# Changing a minibinder against a synthetase carrier domain

The surface this binder covers is a mostly helical patch on the carrier domain of nonribosomal peptide synthetase 4 from Gibberella zeae. Three methionines and an isoleucine give it a greasy middle, with polar and charged residues around them. The binder is a 79-residue miniprotein.

Target sequence: TDTTFVGQLLRKIWASVLRIPDESKLSGRSFISLGGDSIMAMQVMSRCRDHSIQLTMRDIMSGKSISDLVTLIEKEG

Starting binder: PSKAERQAERILKLAKAGNFQEAISDFKKAIESSSPKVRARFKELADILQMYIDLGEGFTPEDLVMVFSDLLKNFVAAQ

Predicted complex (target, then binder):
């Protein structure tokens, strides 16, 4: 479980785009394994950008979990 | 290669060359010639991709090529 603001935001964005209302189902899973496709990834990337979070299509499609992505974003930041 | 595979190869080549409007136009034509189930699934996705191409910002050419590659792979598999 990530406790950061970025992690909370990513969980909300993923839940919305993937239409998975139970955020606990996202834990430890990649975007792709949850049924995400590249169009959904574009939507995620766009919403992240609205909150000044920079993720690439490669990052989202790469098999990383939300916690992996938070770690990536915080390292780059 | 199947008809869908040949279509996908041509469309992907267009996308890799940066010809995104031509690529999406050809993809929509390929979708229209497909079964009703495939058309229903892929028409919405193609319309969303068209919207982001028309917007002309927020995605690099590399991003768009990746999206075309993924969609075309799934399109071929759905035949």
């Amino acid at each position: 479980t990530d406790t950061t603001f970025v992690g909370q935001l990513l969980r909300k964005i993923w839940a919305s785009v993937l239409r998975i209302p139970d955020e606990s189902k996202l834990s430890g899973r990649s975007f792709i394994s949850l049924g995400g496709d590249s169009i959904m990834a574009m939507q995620v990337m766009s919403r992240c950008r609205d909150h000044s979070i920079q993720l690439t299509m490669r990052d989202i499609m790469s098999g990383k979990s939300i916690s992996d992505l938070v770690t990536l974003i915080e390292k780059e930041g | 290669p199947s008809k869908a595979e040949r279509q996908a190869e041509r469309i992907l080549k267009l996308a890799k060359a940066g010809n995104f409007q031509e690529a999406i136009s050809d993809f929509k034509k390929a979708i229209e010639s497909s079964s009703p189930k495939v058309r229903a699934r892929f028409k919405e996705l193609a319309d969303i991709l068209q919207m982001y191409i028309d917007l002309g910002e927020g995605f690099t050419p590399e991003d768009l090529v990746m999206v075309f590659s993924d969609l075309l792979k799934n399109f071929v598999a759905a035949q």

At the start, binder helix 3 sets L45 and I48 against target I39, and L49 and Y52 against target M42. In the loop that follows, G58 hydrogen bonds through its backbone to target R49, and F59 lies on target M42 and M45. Helix 4 covers target S38, I39, M42, M57 and R58.

All structures here are computed, and every gain or loss in binding is a model's judgment of the predicted interface, with nothing measured. Each mutant is built from the incumbent, the best design so far, and compared with it.

## L45F and F59R

With L45F and F59R together, the binder is predicted to bind much more weakly. L45 touches target I39 in the incumbent, and F59 covers target M42 and M45, but the mutant cannot be placed reliably. A charge among the methionines is a plausible cause, though the two changes are not separated.

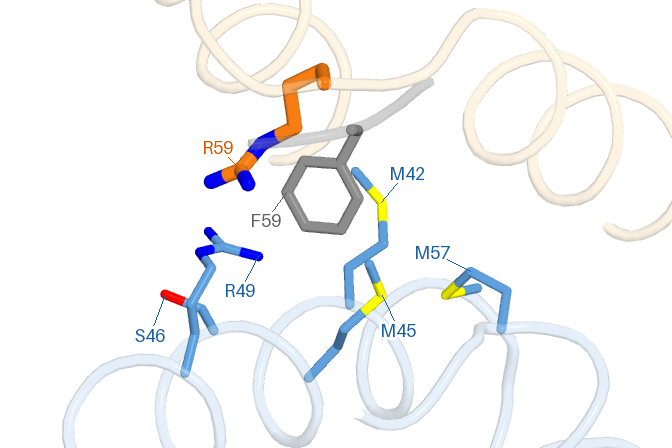
F59R laid onto the incumbent's pose near target M42, M45 and M57, with the old side chain gray, the new one orange and target residues blue. These views use one predicted model apiece and draw its polar contacts as dashes; the text counts only contacts that most of the models share.

## L45F and Y52E

Pairing L45F with Y52E is predicted to be neutral, so the incumbent stays. F45 keeps target I39 and adds Q43, while E52 still touches target M42 and forms a salt bridge with target R49. The binder moves, losing the bond from G58 to target R49 and the salt bridge from E62 to target R58, and its D70 nears the like-charged target D37. Gains and losses may cancel.

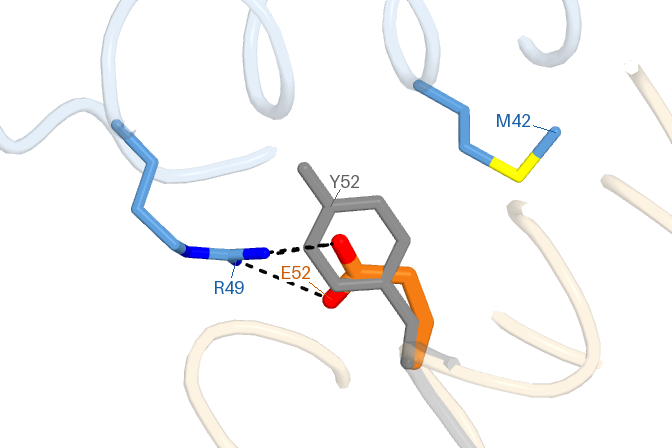
Y52E with target M42 and R49, the old binder laid onto the new pose.

## D70W

D70W is expected to hurt. In helix 4, the aspartate hydrogen bonds to both the side chain and backbone of target S38. Tryptophan is far larger and cannot accept those bonds, which may be why the mutant has no dependable docking position.

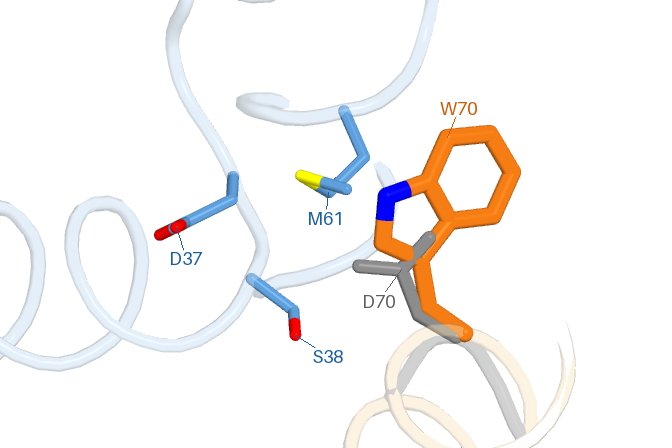
D70W laid onto the incumbent's pose near target D37, S38 and M61.

## V67R

The V67R mutant is predicted to bind far more weakly. The compact valine of helix 4 rests against target S38 and M42, and with arginine there the model settles on no arrangement. The site probably lacks both room for a long side chain and water for its charge.

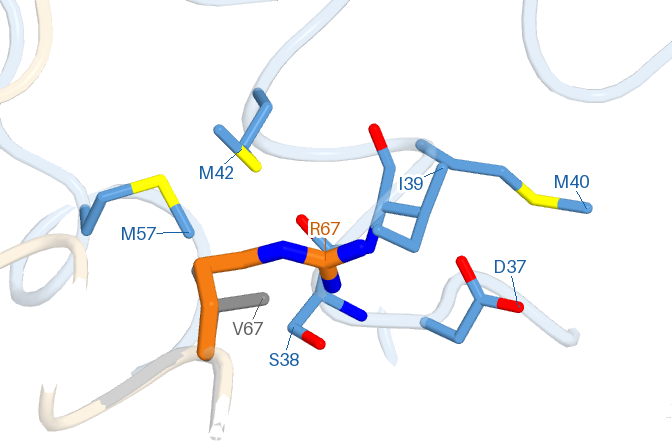
V67R laid onto the incumbent's pose among target S38, I39, M42 and M57.

## D63A and V67R

Combining D63A with V67R is predicted to be strongly deleterious. D63 in helix 4 normally touches target M57, but this mutant's placement is too uncertain to show new contacts. Since V67R alone gives a similar result, we learn only that D63A does not rescue it.

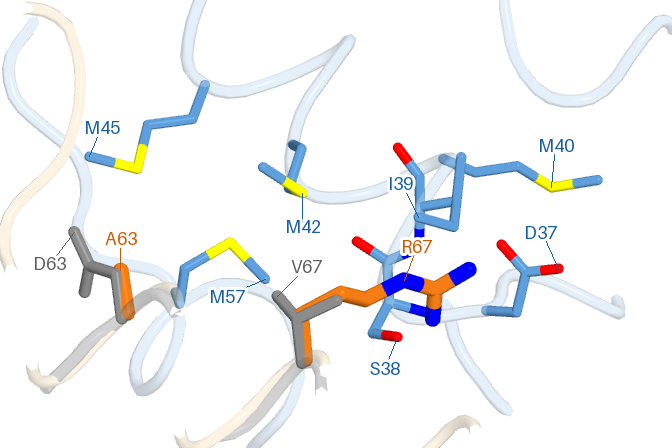
V67R and D63A laid onto the incumbent's pose near target S38, M42 and M57.

## L49F and L71F

Weaker binding is predicted for L49F with L71F. F49 keeps the leucine's contact with target M42, and F71 extends from target I39 to M42 as well. The binder resettles, making some new contacts but losing the bond from G58 to target R49 and some packing between D70 and target S38. Two rings may crowd the methionine, although either change could be responsible.

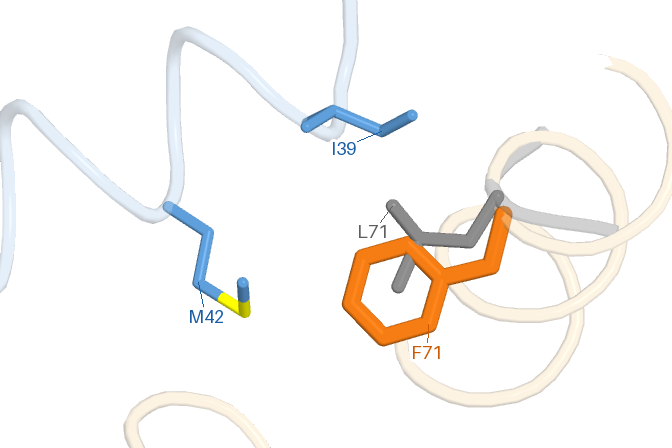
L71F with target I39 and M42, the old binder laid onto the new pose.

## G58A

G58A is predicted to bind more tightly and becomes the incumbent. The loop gives up its backbone bond to target R49, and the alanine only grazes target M45 and M57.

The larger differences lie elsewhere, as the binder repositions. L45 gains target Q43, I48 moves from target I39 to M42, and Y52 hydrogen bonds to the backbone of target M45. E62 loses its salt bridge, and D70 its bond to the backbone of target S38. The benefit may come from this reseating of helix 3 more than from the methyl group's own contacts.

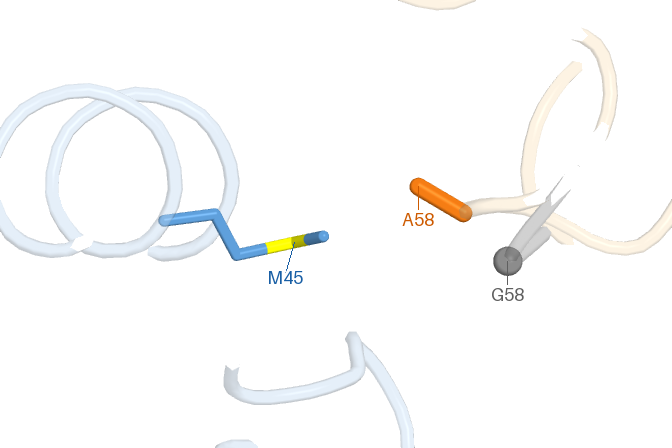
G58A beside target M45, the old binder laid onto the new pose.

## L49Y and D70T

Together, L49Y and D70T are expected to hurt badly. Y49 still meets target M42 and T70 still meets target I39, but the hydrogen bond from position 70 to target S38 disappears. That loss may matter, as may fitting a bulky, polar-tipped ring at 49. Neither change is tested alone.

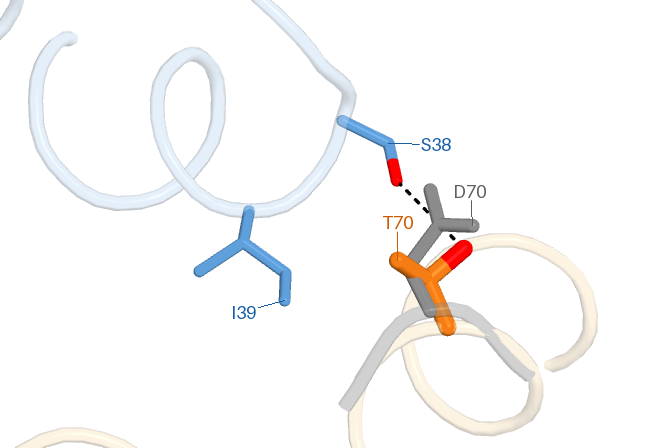
D70T beside target S38 and I39.

## V38I

V38I is predicted to make no real difference and is not kept. Neither valine nor isoleucine at this helix 3 position makes lasting contact with the target, so the extra carbon has little chance to contribute.

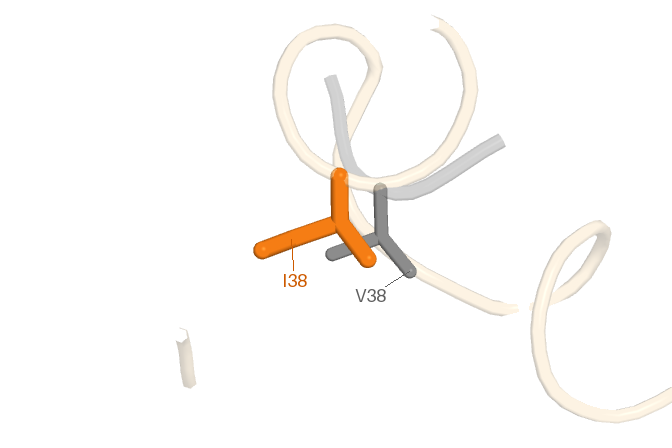
V38I, with no target residue close enough to be drawn.

## I48Y

Binding is predicted to weaken with I48Y. The tyrosine keeps the isoleucine's contacts with target M42 and S46 and adds Q43. Nearby, binder Y52 trades its bond to the backbone of target M45 for one to target S46, and reaches target R49. Although the mutant touches more of the target, the large ring may fit less comfortably and disturb its neighbor.

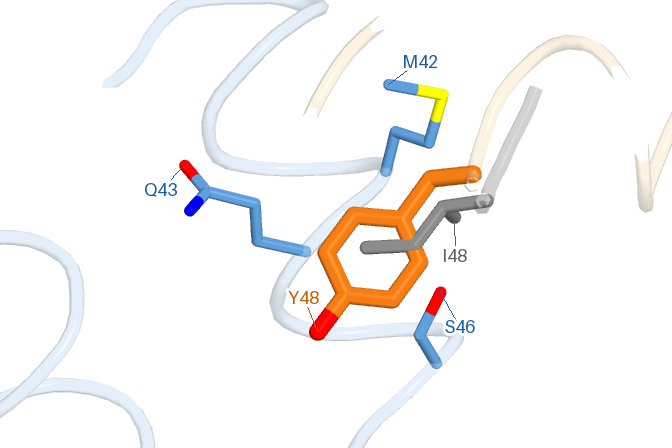
I48Y with target M42, Q43 and S46.

## L45Q

L45Q is predicted to be deleterious. Leucine lies against target I39 and Q43, whereas glutamine leaves both and hydrogen bonds to target D37. The binder slides, taking I48 off target M42 and Y52 off target M45, while the loop regains its bond to target R49. The new polar bonds apparently do not repay the lost hydrophobic packing.

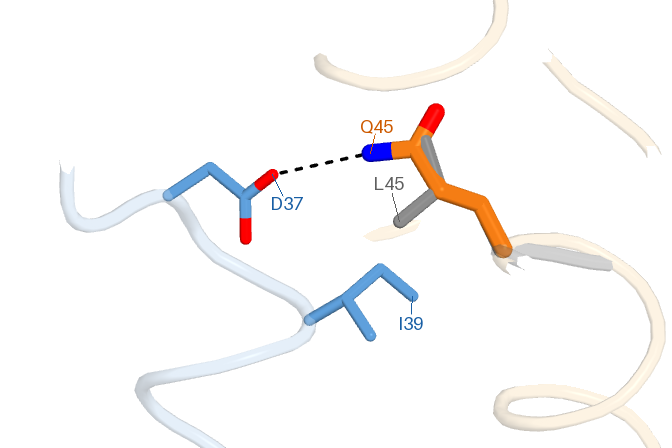
L45Q with target D37 and I39, the old binder laid onto the new pose.

## A58H

The A58H mutant is predicted to bind more weakly. Alanine brushes target M45 and M57, and histidine makes similarly faint contact with target M45, R49 and Q54. These contacts do little to explain the decline, though the loop may simply prefer a small residue.

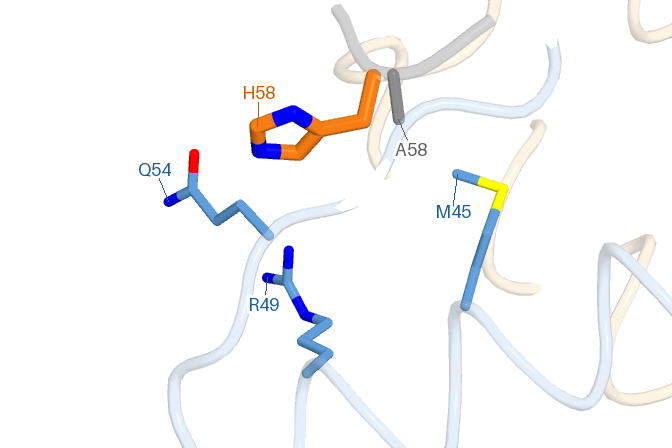
A58H near target M45, R49 and Q54.

## I48D

I48D is expected to hurt. Aspartate still touches target M42 but loses S46, and binder Y52 switches its hydrogen bond from the backbone of target M45 to target S46. A short, charged side chain is probably a poor cover for methionine, since it must shed water without gaining an opposite charge.

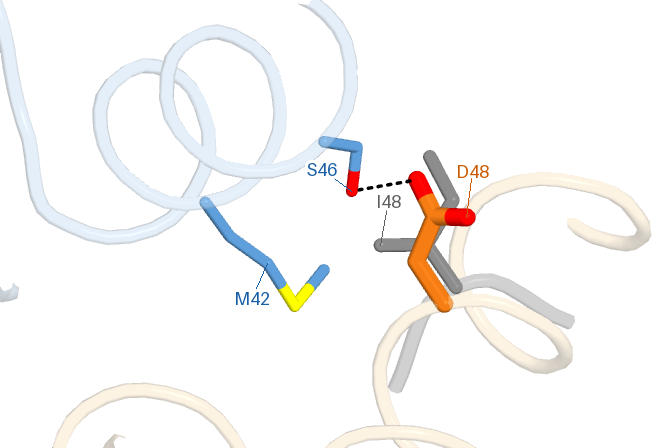
I48D beside target M42 and S46.

## I48L and A58G

Tighter binding is predicted for I48L with A58G, and this mutant becomes the incumbent. Leucine retains target M42 and S46 and adds Q43, while the restored glycine forms a backbone-to-backbone hydrogen bond with target M57. Binder Y52 loses its bond to target M45.

This step cannot divide the credit. However, the mutant differs from the starting design only by I48L and outranks a design that had already surpassed the start, so leucine appears helpful when 58 is glycine. It may reach across the target helix without tyrosine's bulk.

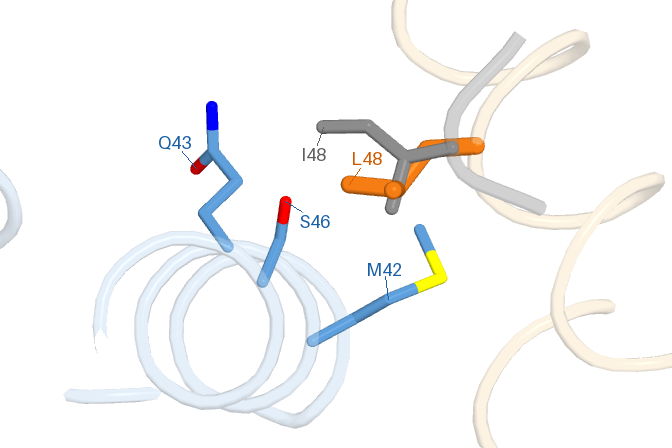
I48L with target M42, Q43 and S46.

## F59M

F59M is predicted to be beneficial and is carried forward. The loop methionine touches the same three target residues as the phenylalanine, M42, M45 and M57, and binder Y52 recovers its bond to the backbone of target M45. A flexible hydrophobic chain may nestle among these methionines more closely than a rigid ring.

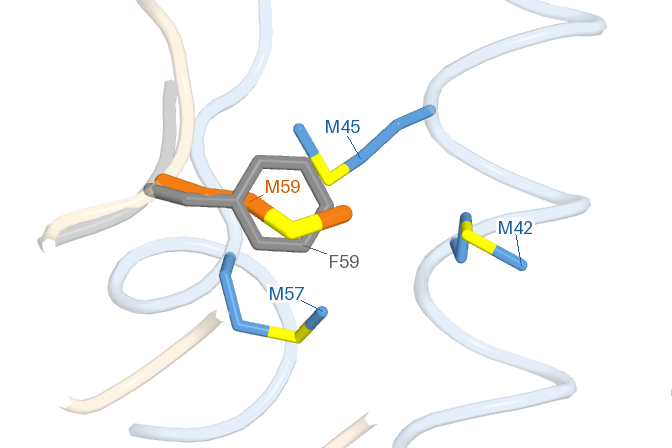
F59M among target M42, M45 and M57.

## E57V

The predicted effect of E57V is neutral, leaving the incumbent in place. This loop glutamate only skims target R49, and valine makes no persistent contact. Despite their opposite charges, the glutamate and arginine seem to add little as a pair.

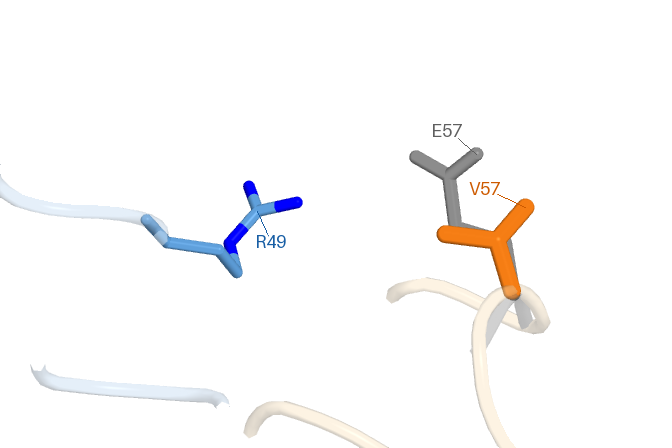
E57V near target R49.

## Y52F

Y52F is predicted to bind about as tightly as the incumbent and is not adopted. Removing the hydroxyl ends the hydrogen bonds to the target backbone at M45 and S46. The ring stays on target M42 and M45 and also lies against S46 and R49, so either those bonds are worth little or the added packing compensates.

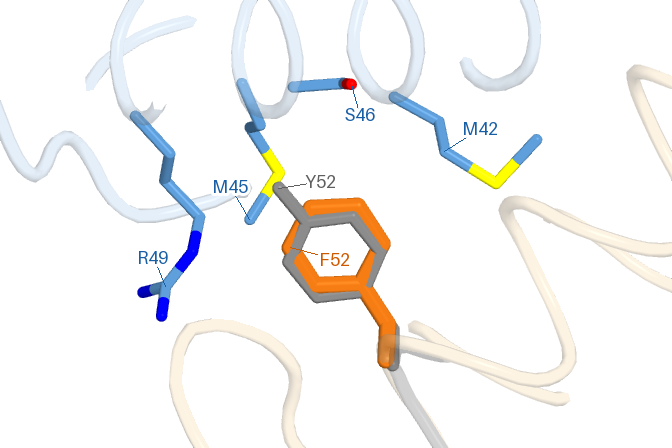
Y52F with target M42, M45, S46 and R49.

## L71R

A large loss of binding is predicted for L71R. The helix 4 leucine covers target I39, and with arginine the model finds no convincing way to dock the binder. Placing a charge against that hydrophobic side chain is the likely cost.

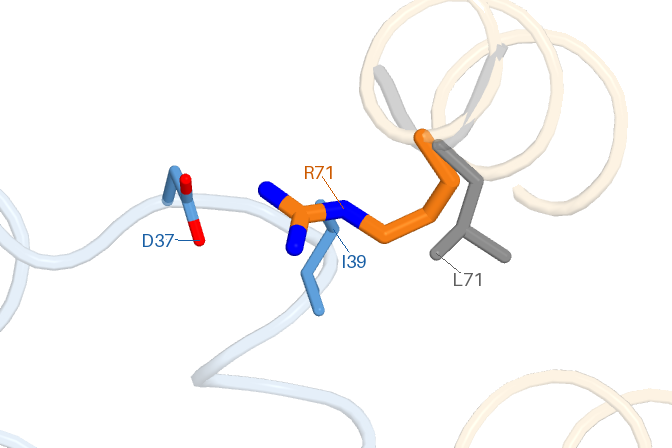
L71R laid onto the incumbent's pose near target D37 and I39.

## The resulting design

The best design overall is the F59M mutant, which carries just two changes from the start, I48L and F59M, because position 58 has returned to glycine. It is predicted to bind far more tightly than the starting design, and its interface is modelled with confidence.

Final binder: PSKAERQAERILKLAKAGNFQEAISDFKKAIESSSPKVRARFKELADLLQMYIDLGEGMTPEDLVMVFSDLLKNFVAAQ

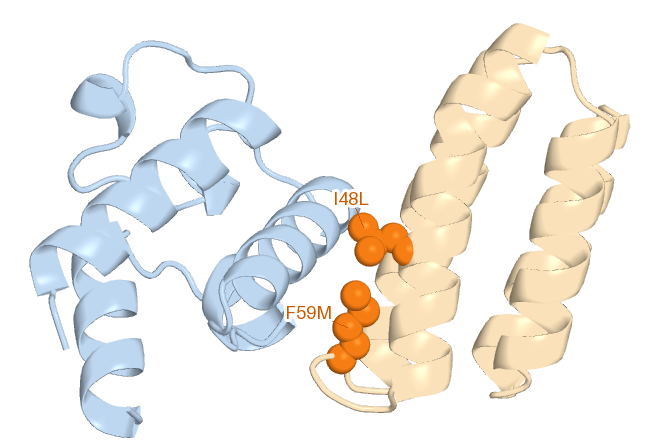
The whole final complex, with the target pale blue, the binder pale orange and the changed side chains, I48L and F59M, as orange spheres.

## What this target wants from a binder

The predictions favor medium-sized hydrophobic side chains over target I39 and the methionines M42, M45 and M57. Binder L45 and L71 cover the isoleucine, while L48, L49 and V67 surround target M42. Binder M59 spans all three methionines and is preferred to phenylalanine, with M66 adding cover on target M57. At 48, leucine fares best of the residues tried, and both tyrosine and aspartate are disfavored.

Around this core, the predictions favor keeping D70, which hydrogen bonds to target S38, and a small residue, glycine or alanine, at 58. Position 52 is more forgiving: phenylalanine serves as well as tyrosine, and glutamate is tolerated alongside L45F. The changes tried at binder positions 38 and 57 have little predicted effect.

Above all, the predictions argue against charge in the hydrophobic core. Arginine at 67 or 71 is strongly disfavored, as is the pair that includes arginine at 59. Glutamine at 45, histidine at 58 and tryptophan at 70 are also best avoided, and both mutants with a ring at 49 fare poorly, though each carries a second change. On this surface, a close hydrophobic fit appears to count for more than added bulk or an extra hydrogen bond.